# Pairing a minibinder with a strand of AMP nucleosidase

How does a small protein grip a surface that water already suits? This site on AMP nucleosidase from Pseudomonadota mixes charged side chains and exposed strand backbone with some nonpolar surface, and a binder must compensate for the water it displaces.

Target sequence: MPSSSSNKRRRITAFGSSRLPESDPRFADVEALGKRLGEAGWDGVTGGHQGMMAAICRGIRSGGGHVRGITLERFPTPPDNHLSEEVRAHNFFDRMQVLIEQTDAYLILPGGLGTLAELAMSWDLQAIGVLEKRPLIVYGDSWTPLLQPLRESLIWSVDEAFALLRHCRNADEVLAALA

Starting minibinder, 64 residues: SDREEILEALAQVPLSDFDENGKKPFPYILYDKDGNVIVSTPEGLSKEEFWEESLRQVDEYEKR

The two are predicted to dock like this:
């Protein structure tokens, strides 16, 4: 395990649905994951929205970590946000760049098309060498049906690309992948 | 103390948060644990300007 005397806490960027209600059992699951991450010395980075982003942020905060939201200037930040700090990006692409570049790992939570785009970007940029290699974790069972069809359909260097992904189903696996 | 925790958070604004011209490309906000604003700085500050303005705002925050 990393030493608790590290000078710099490591950051993990979490992508996920902005629409999942607190009543969905996946909200509590992701919140508990976040708590484990915070206790292990991870700070969080998200787009600052509700749903899975709120769940992971609330969890990380409860575990003693800090959370950074990369929000869009054109939208107000919710007044009861779970953020420790905020960066107000000018547009969607600037926001994406900060989310992807200013972090040490990626956590892909259950989500929709936007989350899929974020997975694809973080994955491809590592595969082609534009980003240095960082842990890239796909969390939860909702992604399982997609992974094999992608492996079968993508062309060129598929084994190398998939070697970059870690599919995790629980907090123990996530923490092991980040070690 | 609260001040030490705030300064540690500000010190963890990494060098990568500044653009190729040494300026913060985006506005930045730091919150306390209750969600109150401690620091709110505009874009375009150099590293020195960001630190100086942040410290000024922390001093004001502590007077509240």
């Amino acid at each position: 395990m990393p030493s608790s005397s590290s000078n710099k806490r490591r950051r993990i960027t979490a992508f996920g649905s902005s629409r999942l209600p607190e009543s969905d059992p996946r909200f509590a699951d992701v919140e508990a994951l976040g708590k484990r991450l915070g206790e292990a010395g991870w700070d969080g980075v998200t787009g600052g929205h509700q749903g899975m982003m709120a769940a992971i942020c609330r969890g990380i905060r409860s575990g003693g970590g800090h959370v950074r939201g990369i929000t869009l200037e054109r939208f107000p930040t919710p007044p009861d946000n779970h953020l420790s700090e905020e960066v107000r990006a000018h547009n969607f692409f600037d926001r994406m760049q900060v989310l992807i570049e200013q972090t040490d790992a990626y956590l892909i939570l259950p989500g929709g098309l936007g989350t899929l785009a974020e997975l694809a970007m973080s994955w491809d940029l590592q595969a082609i060498g534009v980003l240095e290699k960082r842990p890239l974790i796909v969390y939860g069972d909702s992604w399982t049906p997609l992974l094999q069809p992608l492996r079968e359909s993508l062309i060129w260097s598929v084994d190398e690309a998939f070697a970059l992904l870690r599919h995790c189903r629980n907090a123990d696996e996530v923490l092991a992948a980040l070690a | 103390s609260d001040r030490e925790e705030i300064l540690e958070a500000l010190a963890q604004v990494p060098l990568s948060d500044f653009d190729e011209n040494g300026k913060k490309p985006f506005p930045y906000i730091l919150y306390d644990k209750d969600g109150n604003v401690i620091v709110s700085t505009p874009e375009g500050l150099s590293k020195e300007e960001f630190w100086e303005e942040s410290l000024r705002q922390v001093d004001e925050y502590e007077k509240r």

At the start, binder residues P27, I29 and Y31 form backbone hydrogen bonds with target R88, E86 and S84. Binder F26 lies between that target strand and a helix, while binder residues 12 to 17 reach target R11, R68 and Q102.

All structures and shifts in binding here are computed, not measured. Each variant is compared with the reference, the best design so far, and every change is in the binder.

## The strand and its neighboring loops

What does Y28->F, removing a hydroxyl in the binder's first strand, do? It is predicted to be neutral. The hydrogen bond to target E85 disappears while the ring still rests against that residue, suggesting that the hydroxyl is dispensable. Elsewhere, contacts form with target M1 and P2, and binder Q12 loses its bond to target R11. The starting design remains the reference.

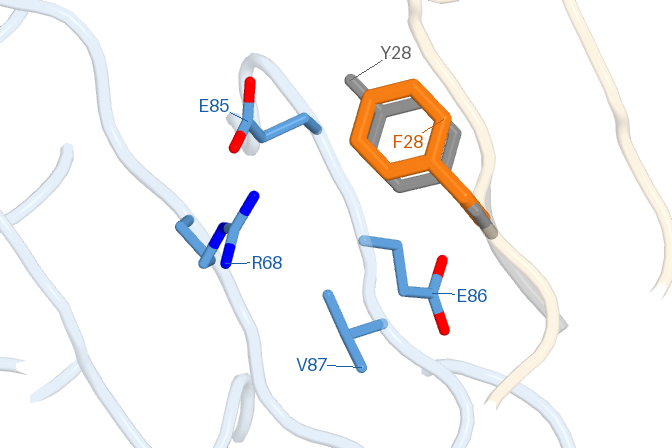
Y28->F, with the old side chain gray, the new one orange, and target R68, E85, E86 and V87 blue. The close-ups each come from a single predicted structure, whose polar contacts are dashed; only those that persist from model to model count as bonds in the text.

How does F26->A + Y31->K, replacing rings in the loop and strand, fare? Predicted affinity falls sharply. In the reference, F26 nestles against target V87, R88, A89, H90, D94 and V98, while Y31 lies on target S84 and E85 and hydrogen-bonds to E86. The variant cannot be placed reliably. Lost aromatic packing is a plausible cause, but either change could be responsible.

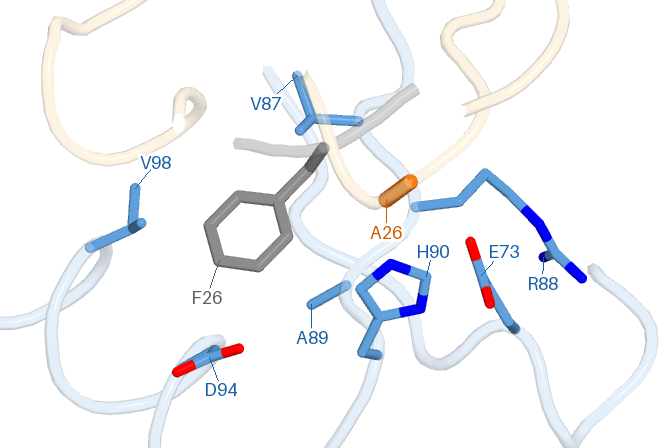
F26->A beside target V87, A89, H90, D94 and V98.

What about Q12->N + F26->E, a shorter amide in the first helix and an acid in the loop? This ranks far worse, with no dependable bound arrangement. The reference's Q12 bonds to target R11 through backbone, which asparagine could also do. A carboxylate near target V98 and D94 seems the likelier liability, although this pair cannot establish that.

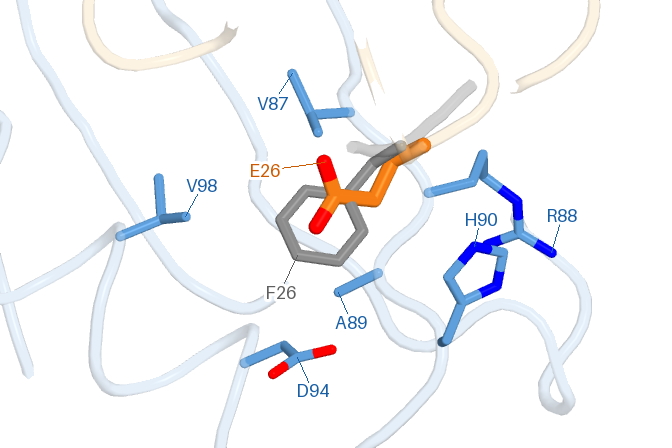
F26->E with target V87, H90, D94 and V98.

Suppose the pair is F26->S + Y31->F? Predicted affinity is far lower, and the binder's placement is again uncertain. Serine cannot fill the space between the target's strand and helix, and F31 lacks the hydroxyl that tyrosine offers target E86. Loss of F26 is common to all three setbacks, which implicates it without isolating it.

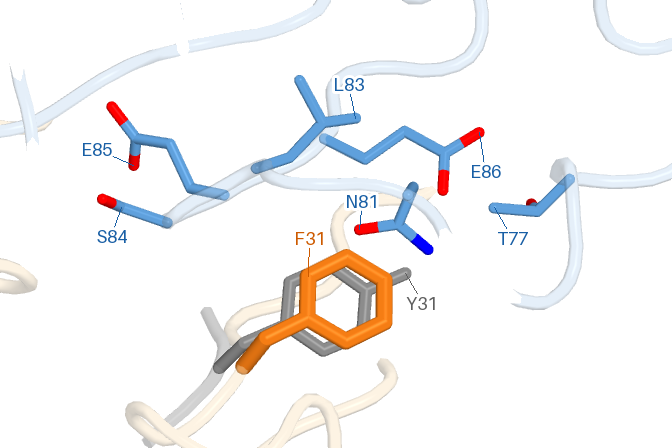
Y31->F near target S84, E85 and E86.

Where does S16->L + I29->R, a nonpolar loop residue and a charged strand residue, lead? The variant is predicted to bind more weakly. L16 touches target Q102 but loses the backbone hydrogen bond. R29 keeps the strand pairing and trades isoleucine's packing for a salt bridge to target E86 and a hydrogen bond to T77. It also approaches the like charge of target R88, and binder Q12 and P14 release target R11. These costs may outweigh the new bonds.

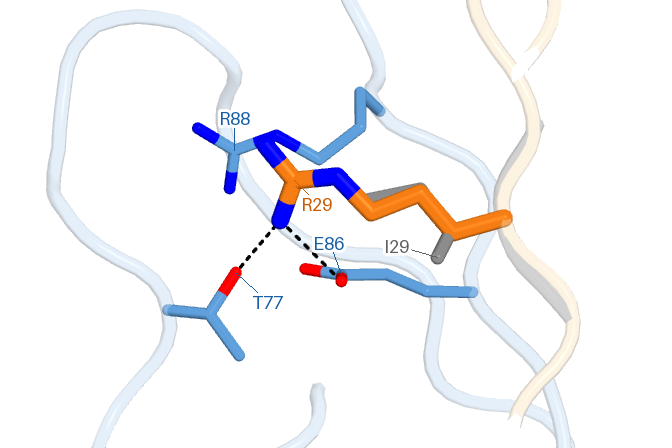
I29->R among target T77, E86 and R88.

## The first helix and the strand

What happens when Q12->N + Y28->F come together? Predicted affinity rises, and both changes enter the reference. N12 keeps the backbone bond to target R11 and adds contact with R9, while F28 stays against target E85. Binder W51 meets target M1, and binder K24 nears the like-charged target R68. Since Y28->F alone is neutral, the gain probably comes from N12 or from the combination.

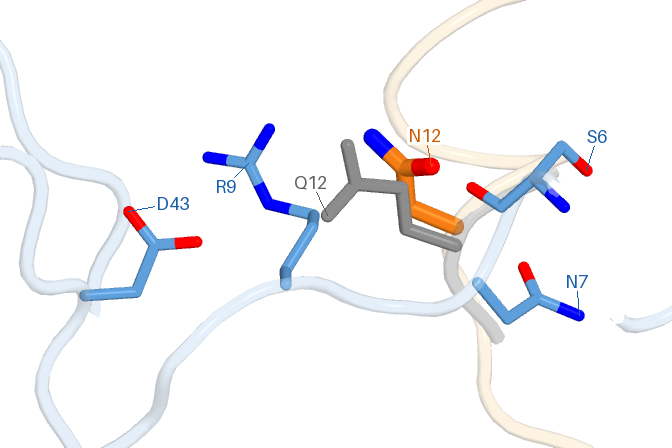
Q12->N near target S6, N7, R9 and D43.

Does L10->Q, a polar substitution in the first helix, matter? It ranks far worse. Leucine only grazes target M1, and glutamine finds no lasting partner, yet the binder shifts and its S16 and W51 lose packing against the target. Leucine may support the fold that positions these residues.

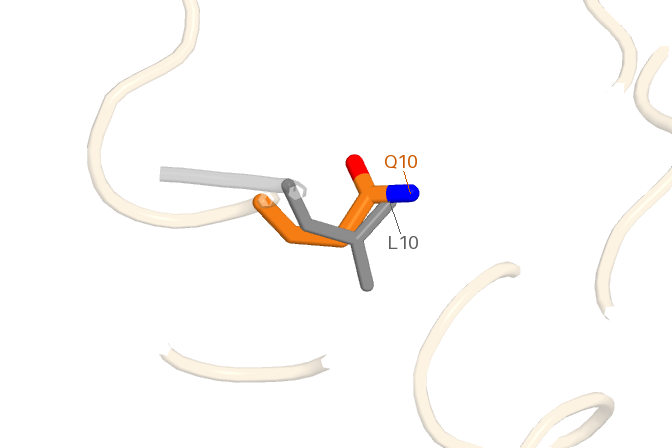
L10->Q, with no target residue close enough to show.

What does Y31->S do on its own? Predicted affinity drops steeply. Serine preserves the backbone bond to target S84 but gives up the packing against S84 and E85 and the hydrogen bond to E86. Strand pairing apparently needs side-chain support here.

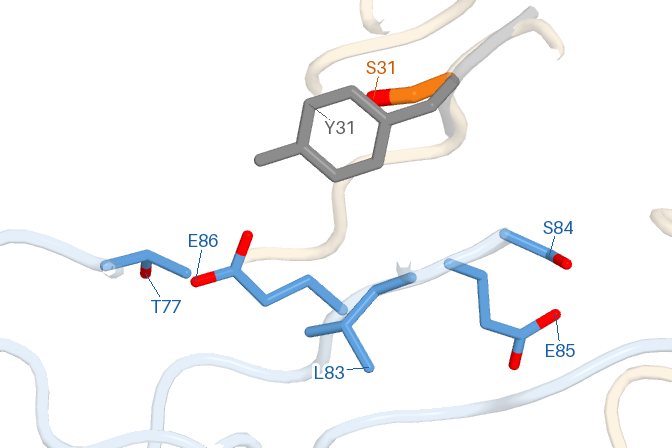
Y31->S alongside target S84, E85 and E86.

How about V13->A + S16->Q, both in the loop after the first helix? Predicted affinity is lower. Position 13 swaps a glancing contact with target R68 for one with E85, and Q16 loses serine's hydrogen bond and packing with target Q102. The longer side chain may fit poorly, though the smaller alanine could also loosen the loop.

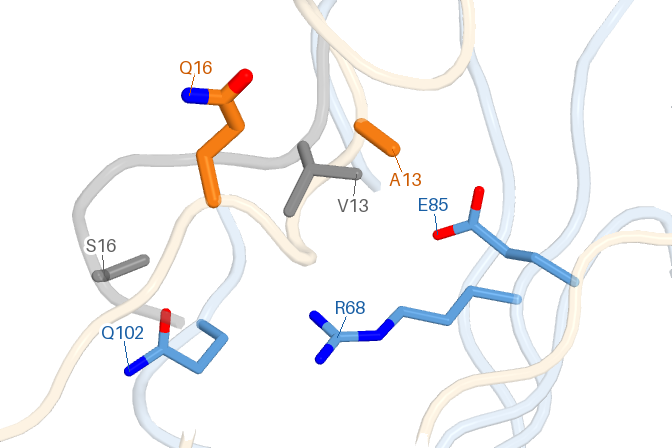
V13->A + S16->Q with target R68, E85 and Q102.

And Y31->I, putting a branched hydrocarbon in the strand? It is predicted to be deleterious, though less so than serine. Isoleucine keeps the backbone bond and lies against target L83, S84 and E85, but cannot hydrogen-bond to E86. Bulk seems to supply part of tyrosine's contribution, with the ring shape or hydroxyl supplying the rest.

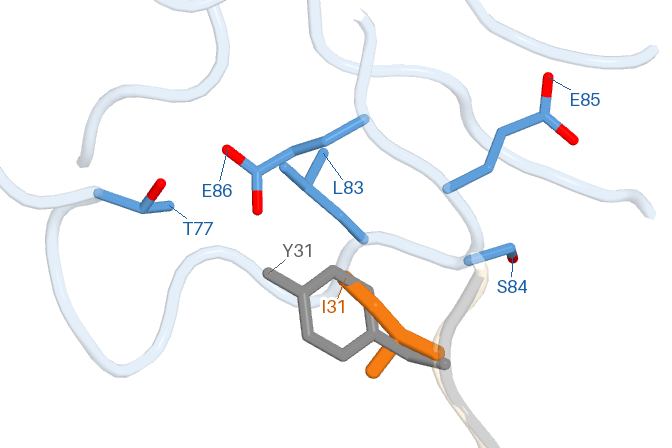
Y31->I beside target L83, S84, E85 and E86.

## The loops and their surroundings

What follows from P25->K, which makes a rigid loop residue flexible and charged? The variant is predicted to bind far more tightly and becomes the reference. Proline's backbone bond to target H90 is lost, and lysine merely brushes that residue. The gains lie elsewhere: binder P14 meets target R68, binder S16 and D17 gain hydrogen bonds to target Q102, and binder K24 no longer sits near the positive R68. Freeing the loop may let these neighbors settle better.

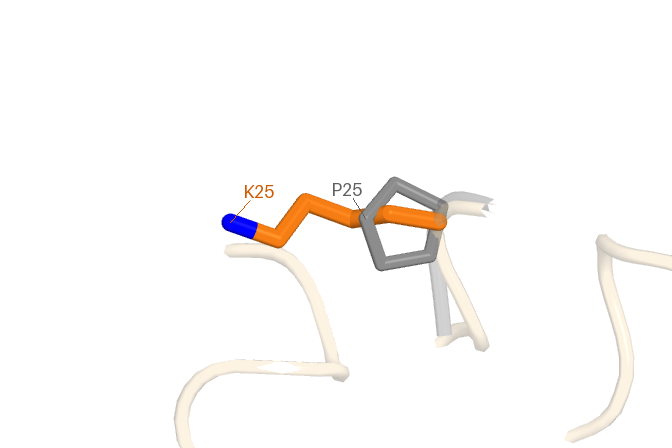
P25->K, with no target residue near enough to appear.

Does A11->V, adding bulk to the first helix, make a difference? Predicted affinity is essentially unchanged, so the reference keeps alanine. Neither side chain holds a persistent contact with the target, which probably explains the tolerance.

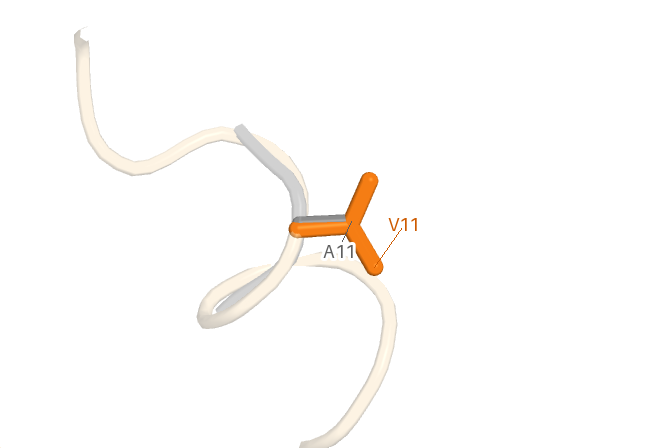
A11->V, with no target residue in drawing range.

What of F26->W + W51->I, enlarging the loop's ring while removing one from the second helix? The pair ranks worse. W26 touches the same target residues as phenylalanine and adds a hydrogen bond to D94, while binder D32 gains a backbone bond to target R61. Position 51 has no stable target contact in either design. The contacts do not explain the decline; strain around the larger ring or a disturbed helix might.

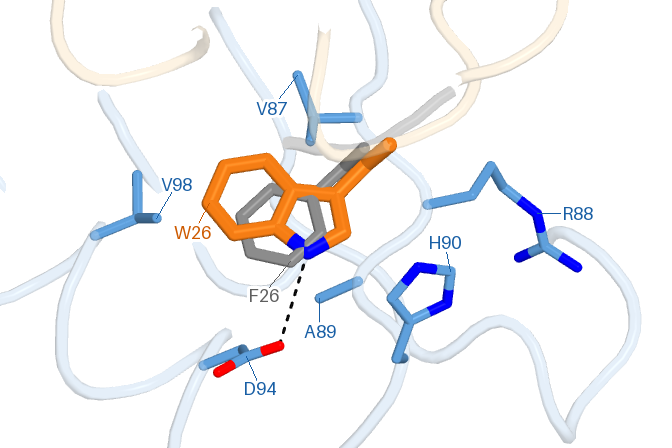
F26->W among target V87, A89, H90, D94 and V98.

How does the strand respond to I29->K + Y31->N? Predicted affinity is much lower. Both backbone pairings survive, and N31 adds a bond to the backbone of target L83. However, these positions lose their packing against target S84, E85, E86 and R88, along with tyrosine's bond to E86. Even charged residues have hydrocarbon stems, and covering them appears to matter.

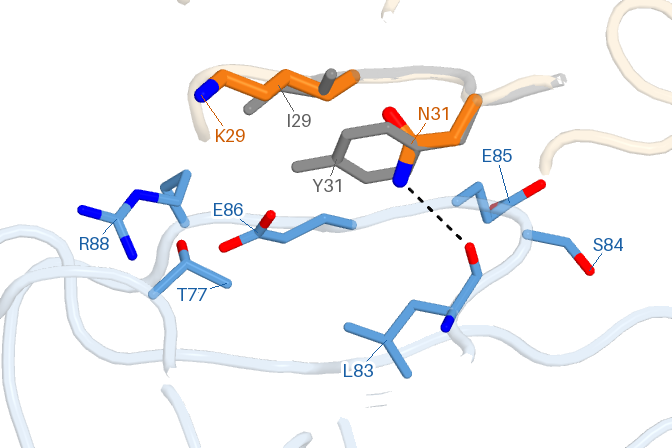
I29->K + Y31->N facing target L83, S84, E85, E86 and R88.

What does P14->T do in the loop after the first helix? It is predicted to be strongly deleterious. Proline sits against target R11, R68 and Q102, whereas threonine only skims R11 and Q102. The proline ring probably supplies both a packing surface and a fixed loop shape.

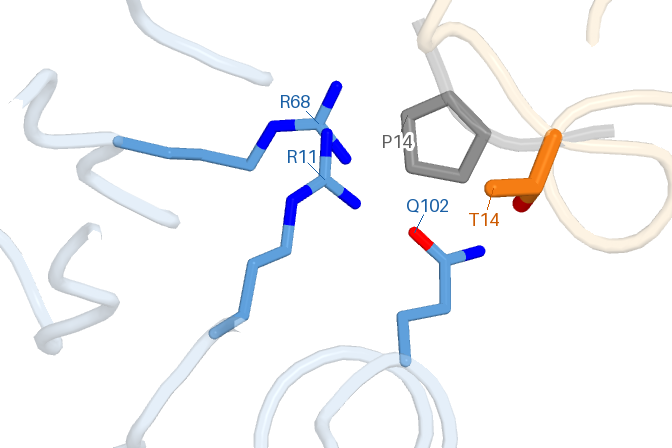
P14->T with target R11, R68 and Q102.

## The whole interface

The best design carries Q12->N + P25->K + Y28->F. It ranks far better than the start, and its interface is predicted with confidence.

Final sequence: SDREEILEALANVPLSDFDENGKKKFPFILYDKDGNVIVSTPEGLSKEEFWEESLRQVDEYEKR

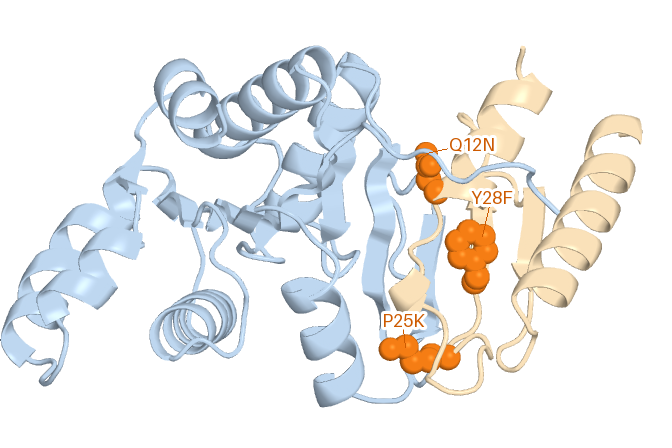
The final complex, with the target pale blue, the binder pale orange and side chains that differ from the start as orange spheres.

What, then, does this target want? The predictions favor a binder whose backbone pairs with target S84, E86 and R88 and whose side chains cover that strand. Tyrosine is preferred at binder position 31, where it both packs and hydrogen-bonds, while position 28 can do without its hydroxyl. Paired changes also point, less directly, to isoleucine at 29 and to phenylalanine at 26, between the target's strand and helix.

Near target R11, R68 and Q102, the favored binder has asparagine at 12, proline at 14, a small polar serine at 16 and an aspartate at 17 that forms a salt bridge with R68. Leucine at 10 and lysine rather than proline at 25 seem to help indirectly. The predictions argue against small or charged replacements for the rings at 26 and 31, positive charge at 29 beside target R88, and giving up packing merely to add a polar bond.